Researcher: The target is an Immunity protein 35 domain-containing protein from Streptomyces, possibly just one domain of it.

Its sequence is: MLNRNEAERAAANFLAEASKTWGASSNVRIDHECCFTDQGQFIAPYNHVEFLDHGREEMQLGGNLPVAVDLSTGACRFITLAEADDFMARDLL

The starting design, a 94-residue minibinder, is: GLYPFPFPFPVNGDEESREIFREAAEEIVEALKDYEDEDAKELREAAEEVAEAEDDDDFLEAIKELREVIKDVPAEQRKKYPGLFAAFMMFRPR

Co-folded model of the target and the binder:
Amino acid sequence: MLNRNEAERAAANFLAEASKTWGASSNVRIDHECCFTDQGQFIAPYNHVEFLDHGREEMQLGGNLPVAVDLSTGACRFITLAEADDFMARDLL
Amino acid sequence: GLYPFPFPFPVNGDEESREIFREAAEEIVEALKDYEDEDAKELREAAEEVAEAEDDDDFLEAIKELREVIKDVPAEQRKKYPGLFAAFMMFRPR
């Protein structure tokens, strides 16, 4: 079962690989302050580095569904819209 | 139809990105045109402002407003709509 550091690393690696084809949106990182665990999944929001580290609101991403890491397997995916809606309703996102 | 959103875009990064968000906003307006409830009306009005914004500052402000309107609609109510909100999801405004 992954600990927090392992889950963050898995999410970061998955995001780095996925973002290689995103062009202007490729300069992204995990928003470590906003990560949480739910139902055996580590949920890792992300955004553009220029937004997170420099406050450039014009670079804030849309469509940036968080990474989910299965804590038992380390498998990564982006969450679904339905999952994001649920997390928002529960004030987790 | 629902807009497939294959990856995220900066909301005001360049004209290509803005045009993608304008198209997504137009899809929201069209998808909700026959809904008469107050939440659908507010969503359409906010989405129209995104679609109609002409300069970069107006566009950024319209995006922020639409995101707040989406966040304020209860999740149970949002599930009743054909969804195109993925482009406008935001996770903890700063």
């Amino acid at each position: 079962m992954l600990n927090r550091n392992e889950a963050e690393r898995a999410a970061a690696n998955f995001l780095a690989e996925a973002s290689k084809t995103w062009g202007a949106s490729s300069n992204v990182r995990i928003d470590h302050e906003c990560c949480f665990t739910d139902q055996g999944q580590f949920i890792a929001p992300y955004n553009h580095v220029e937004f997170l580290d420099h406050g450039r609101e014009e670079m804030q991403l849309g469509g940036n569904l968080p990474v989910a890491v299965d804590l038992s397997t380390g498998a990564c995916r982006f969450i679904t819209l339905a999952e994001a809606d649920d997390f928002m309703a529960r004030d987790l996102l | 139809g629902l807009y497939p959103f294959p990856f995220p875009f900066p909301v005001n990064g360049d004209e290509e990105s803005r045009e993608i968000f304008r198209e997504a906003a137009e899809e929201i307006v069209e998808a909700l045109k026959d809904y008469e409830d107050e939440d659908a009306k507010e969503l359409r009005e906010a989405a129209e402002e995104v679609a109609e914004a002409e300069d970069d500052d107006d566009f950024l402000e319209a995006i922020k407003e639409l995101r707040e309107v989406i966040k304020d609609v209860p999740a149970e109510q949002r599930k009743k709509y054909p969804g195109l909100f993925a482009a406008f999801m935001m996770f903890r405004p700063r």

Where does it sit?

Modeller: Along the target's stretch from E57 to N64, which is mostly loop, with W22 and Y46 nearby. Binder F9, V11 and N12 pair their backbones with target G62, Q60 and E58, while binder M89 reaches a helix at target M88. All structures and changes in binding here are computed predictions, not laboratory measurements.

Researcher: Each candidate is made from the incumbent, the best design so far, and compared with it. What do the binder edits F7→Y and P8→E do?

Modeller: The modelled interaction gets weaker, so the starting design stays. Binder F7 rests on target W22, while P8 nestles among target W22, Y46, L61 and N64 and hydrogen-bonds through its backbone to S25. The candidate cannot be placed reliably. A charge may be unwelcome among those largely hydrophobic neighbours, but either edit could be responsible.

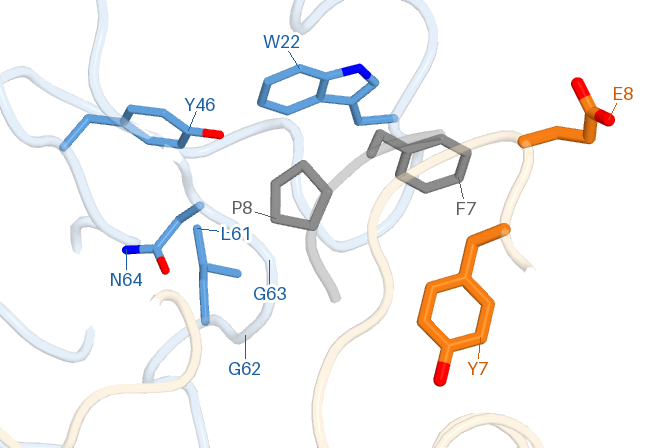
P8→E and F7→Y laid onto the earlier pose near target W22, Y46 and L61, with old side chains gray, new ones orange and target residues blue. Each close-up shows one of several predicted models, with close polar atoms joined by dashes; some don't hold up in repeat predictions, and the text doesn't count them.

Researcher: What about M89→L?

Modeller: Predicted binding is about the same, and the edit is not kept. Leucine lies against target M88 just as methionine does, so either hydrophobic side chain seems to serve.

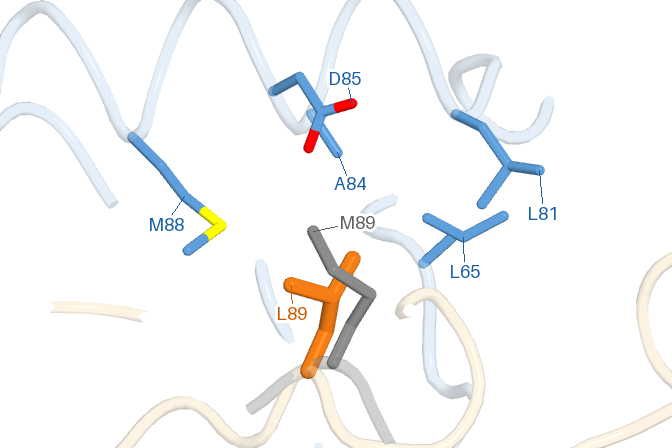
M89→L beside target L81, D85 and M88.

Researcher: And P8→F with P10→A?

Modeller: This candidate is predicted to bind worse and is dropped. It replaces both the proline by target W22 and the one lying on target M59 and L61. Its pose is too uncertain to give new contacts. Proline restricts the backbone, so the loop may lose shape as well as fit.

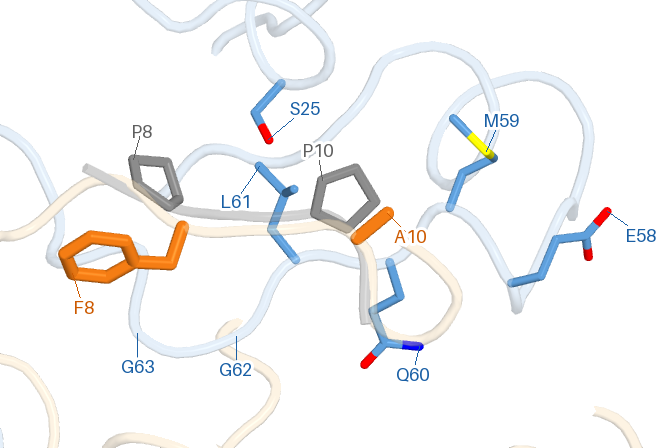
P8→F and P10→A near target S25, M59 and L61.

Researcher: What does P8→L do alone?

Modeller: It weakens the modelled interaction, and proline stays. No dependable pose emerges. Since leucine is hydrophobic too, I infer that the site around target W22, Y46 and L61 favors proline's compact ring or rigid backbone over greasiness alone.

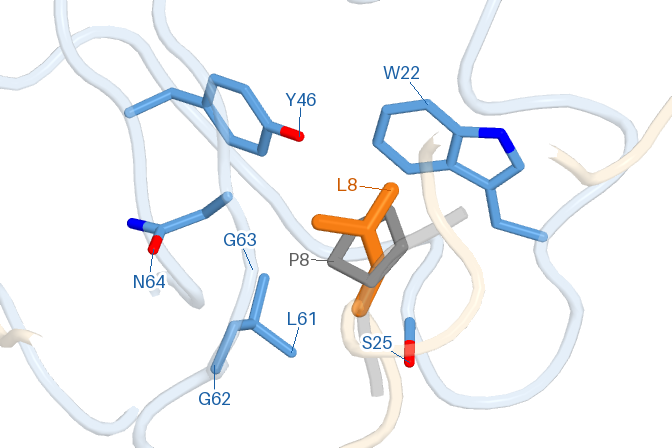
P8→L among target W22, Y46, L61 and N64.

Researcher: How do G13→K and F91→L fare?

Modeller: The modelled interaction gets stronger, and this becomes the incumbent. Binder G13 only grazes target E58 and M59, whereas lysine lies against A24 and M59, plausibly using its long hydrocarbon stem. Binder residue 91 trades packing on target N64, P66 and L93 for faint contact with Y46, N47 and N64. Elsewhere, binder R94 gains a salt bridge to target E33, and binder F5 leaves target G63. Neither edit can be credited alone.

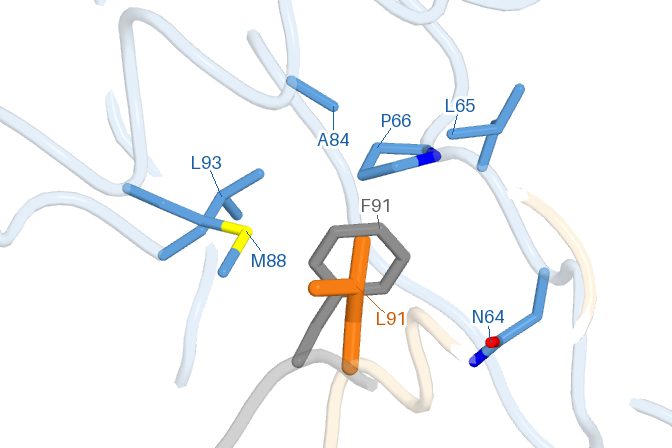
F91→L near target N64, P66 and L93.

Researcher: What follows from A75→W and L91→H?

Modeller: Little changes in predicted binding, so neither is kept. Binder residue 75 already touches target A89, and tryptophan extends that to D85. Histidine settles against target C34 and P45, replacing leucine's glancing contacts. Touching more surface brings no evident gain here.

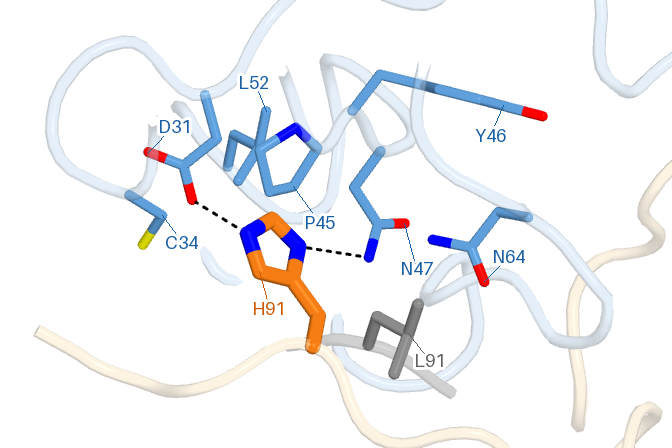
L91→H near target C34, P45 and Y46.

Researcher: What about F9→I with K79→R?

Modeller: The pair is predicted to bind better, and both carry forward. Binder residue 9 keeps its backbone hydrogen bond to target G62. In the binder's fourth helix, K79 has no lasting contact, while arginine brushes target D85 and D86, whose negative charges may suit it. Binder M89 gains contact with target D85, but binder L60 leaves target E57 and the R94 salt bridge goes. These shifts do not clearly explain the gain or say which edit supplies it.

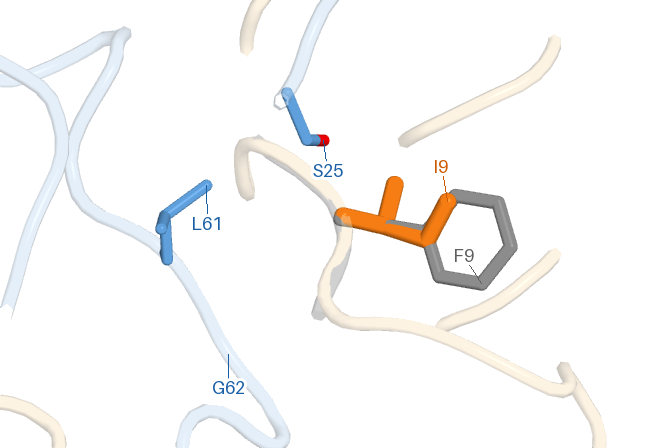
F9→I beside target S25, L61 and G62.

Researcher: And R79→E with L91→P?

Modeller: The modelled interaction holds about level, leaving the incumbent in place. Glutamate rests on target A89 instead of skimming D85 and D86. Binder residue 91, now against target Q60, moves to P45 as proline. Binder L60 and R67 gain contacts while K13, R78 and M89 lose some, so the changes may cancel.

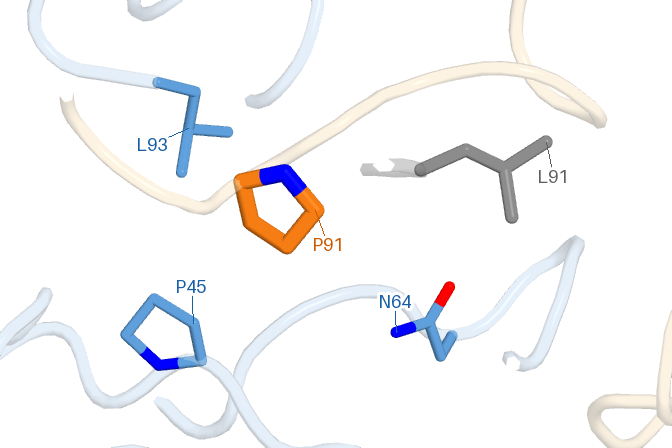
L91→P near target P45, N64 and L93, with the old binder laid onto the new pose.

Researcher: What does N12→G do?

Modeller: It strengthens the modelled interaction and joins the incumbent. The backbone hydrogen bond to target E58 survives, asparagine's packing there disappears, and binder L60 now meets target E57 and E58. Glycine's small size or backbone freedom may let the loop and the helix carrying L60 seat better.

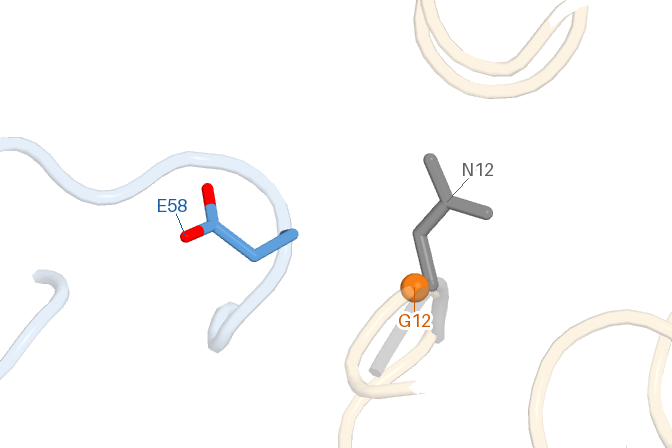
N12→G beside target E58.

Researcher: How about G12→H with P93→R?

Modeller: Predicted binding is far worse, and both are discarded. Histidine keeps the backbone bond to target E58 and adds packing there, but binder K13 loses its own backbone bond to E58. Binder Y3 loses a hydrogen bond to target G62, and binder L60 leaves target E57. Residue 93 makes no stable contact in either form. Crowding at 12 would fit the result for asparagine, though losing proline's stiffness at 93 could also matter.

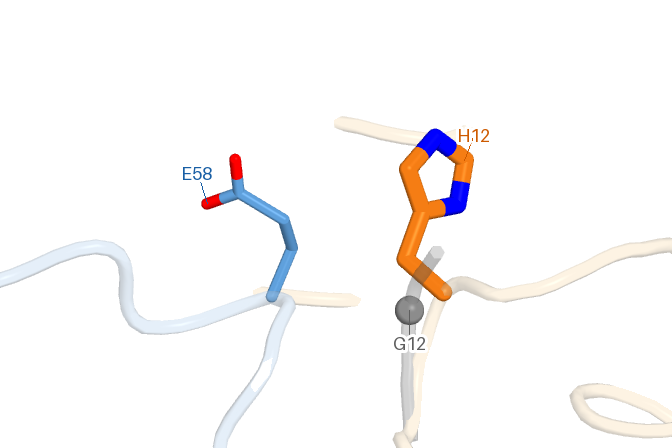
G12→H beside target E58.

Researcher: What happens with R78→M?

Modeller: The candidate is predicted to bind about as well, and arginine stays. The salt bridge from binder R78 to target D85 disappears, and methionine finds no steady partner. Binder R79 takes up a bridge to D85, which may compensate.

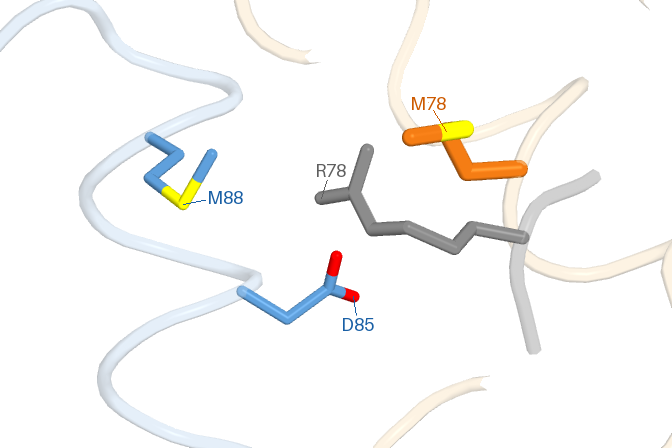
R78→M near target D85 and M88.

Researcher: And P8→S with K13→E?

Modeller: Together they make the modelled interaction weaker, so neither stays. Serine retains the bond to target S25 and contact with N64, and hydrogen-bonds to Y46, but gives up proline's packing on W22, Y46 and L61. Glutamate keeps target E58 and M59 but loses A24. Binder F7 and Y3 also lose contacts. New salt bridges, from binder K71 to target D91 and binder R79 to target D85, apparently cannot make up the difference.

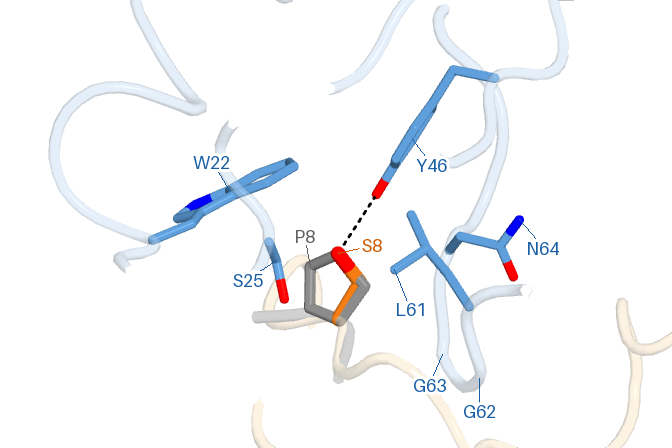
P8→S among target W22, S25, Y46 and N64.

Researcher: What about M89→A?

Modeller: Predicted binding hardly moves, and the incumbent stands. Alanine loses methionine's contact with target M88, suggesting that this contact contributes little.

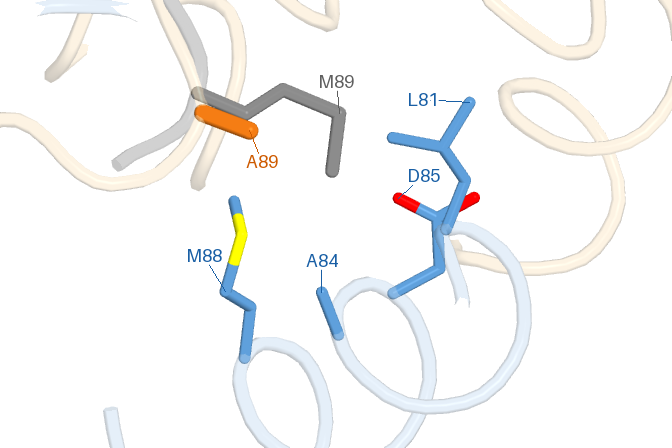
M89→A near target L81, D85 and M88.

Researcher: How does P8→S do alongside M90→H?

Modeller: It is predicted to bind worse, and the pair is set aside. Serine bonds to target S25 and Y46 without proline's packing, and binder F7 again leaves target W22, although binder F5 gains target L65. Histidine, like methionine, only skims target N64, M88 and L93. Losing proline is the likelier cause, given P8→L, but this pair does not isolate it.

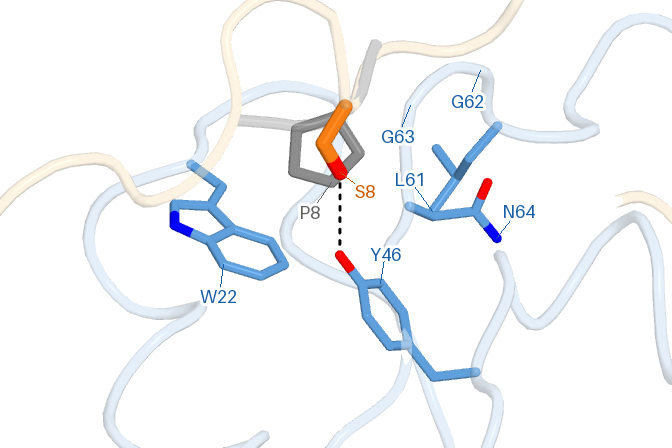
P8→S near target W22, Y46 and L61.

Researcher: What does M90→G do?

Modeller: With glycine the modelled interaction gets stronger, giving a new incumbent. Methionine makes only fleeting contact with target L61, N64, M88 and L93, and glycine just grazes N64. Neighbouring binder M89 gains a backbone hydrogen bond to target G63, and binder K71 forms a salt bridge with target D91. Removing a loosely fitted side chain may free the backbone to make that hydrogen bond.

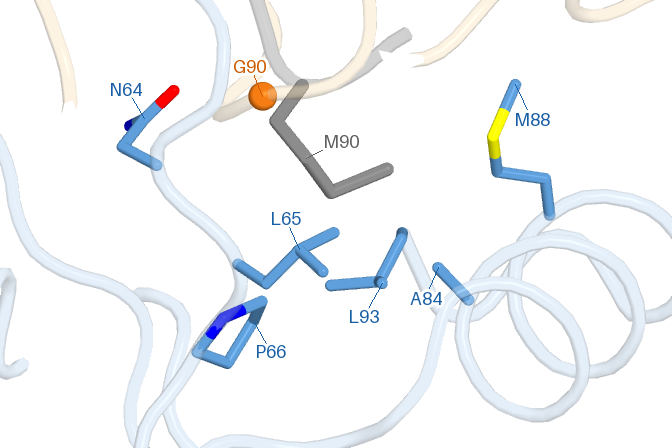
M90→G near target N64, M88 and L93.

Researcher: And L60→R with R94→Y?

Modeller: This candidate is predicted to bind far worse and is not kept. In the binder's third helix, leucine lies against target E57 and E58, while arginine holds only E57. Tyrosine brushes E57, where R94 has no steady contact, and binder K71 loses its bridge to target D91. Arginine might seem suited to those glutamates, but leucine's fit may matter more than charge. The contacts do not fully explain so large a drop.

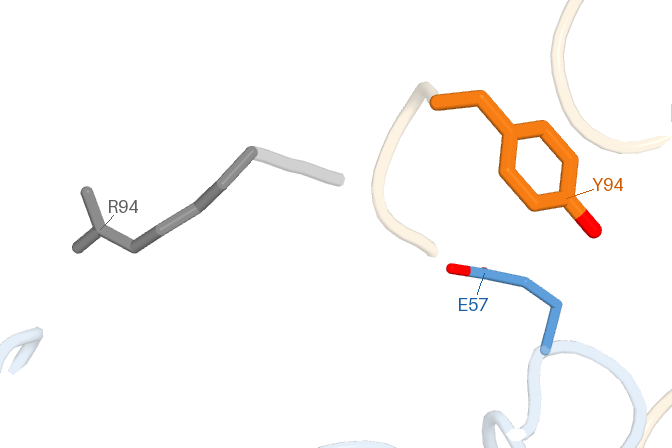
R94→Y near target E57, with the old binder laid onto the new pose.

Researcher: What about G83→Q with G90→S?

Modeller: The modelled interaction weakens, so both glycines remain. Glutamine loses glycine's light touch on target L81, while serine skims target Q60, L61 and N64. Binder A87 loses its backbone bond to target G63 and the K71 bridge goes, despite new bonds from binder R67 to target L61 and binder R79 to target D85. A side chain at either position may disturb the backbone's approach to G63.

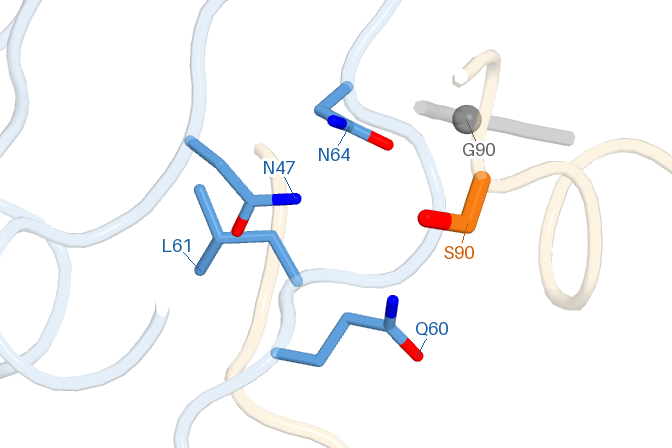
G90→S near target Q60, L61 and N64.

Researcher: Which design is best overall?

Modeller: The one carrying F9→I, N12→G, G13→K, K79→R, M90→G and F91→L. It is predicted to bind far better than the start, with a confidently modelled interface.

Its sequence is: GLYPFPFPIPVGKDEESREIFREAAEEIVEALKDYEDEDAKELREAAEEVAEAEDDDDFLEAIKELREVIKDVPAEQRRKYPGLFAAFMGLRPR

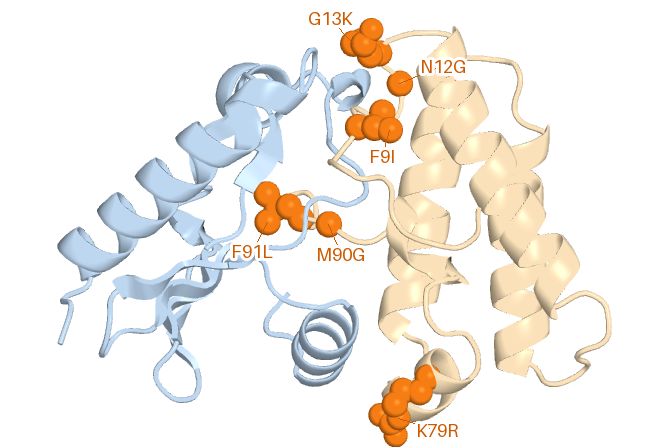
The final complex, with the target pale blue, the binder pale orange and side chains that differ from the start as orange spheres.

Researcher: So what does this target want from a binder?

Modeller: The predictions favor backbone pairing along its E58 to G63 stretch, supplied by binder residues 9, 11, 12, 13, 87 and 89. They favor proline at binder position 8, against target W22, Y46 and L61, since every candidate replacing it is predicted to bind worse. Glycine is preferred at 12 and 90, each supported by an edit made alone.

The best design also has hydrophobic packing from binder F7, P10 and L60, lysine at 13 against target A24 and M59, and salt bridges from binder K64, K71 and R78 to target E57, D91 and D85. Their separate contributions are less certain, and R78 is replaceable, perhaps because R79 is beside it. Binder position 89 tolerates leucine or alanine, and 91 also seems permissive.

The predictions argue against replacing P8 or restoring bulk at 12 or 90. More tentatively, because the evidence comes from paired edits, they also disfavor arginine at 60 and glutamine at 83.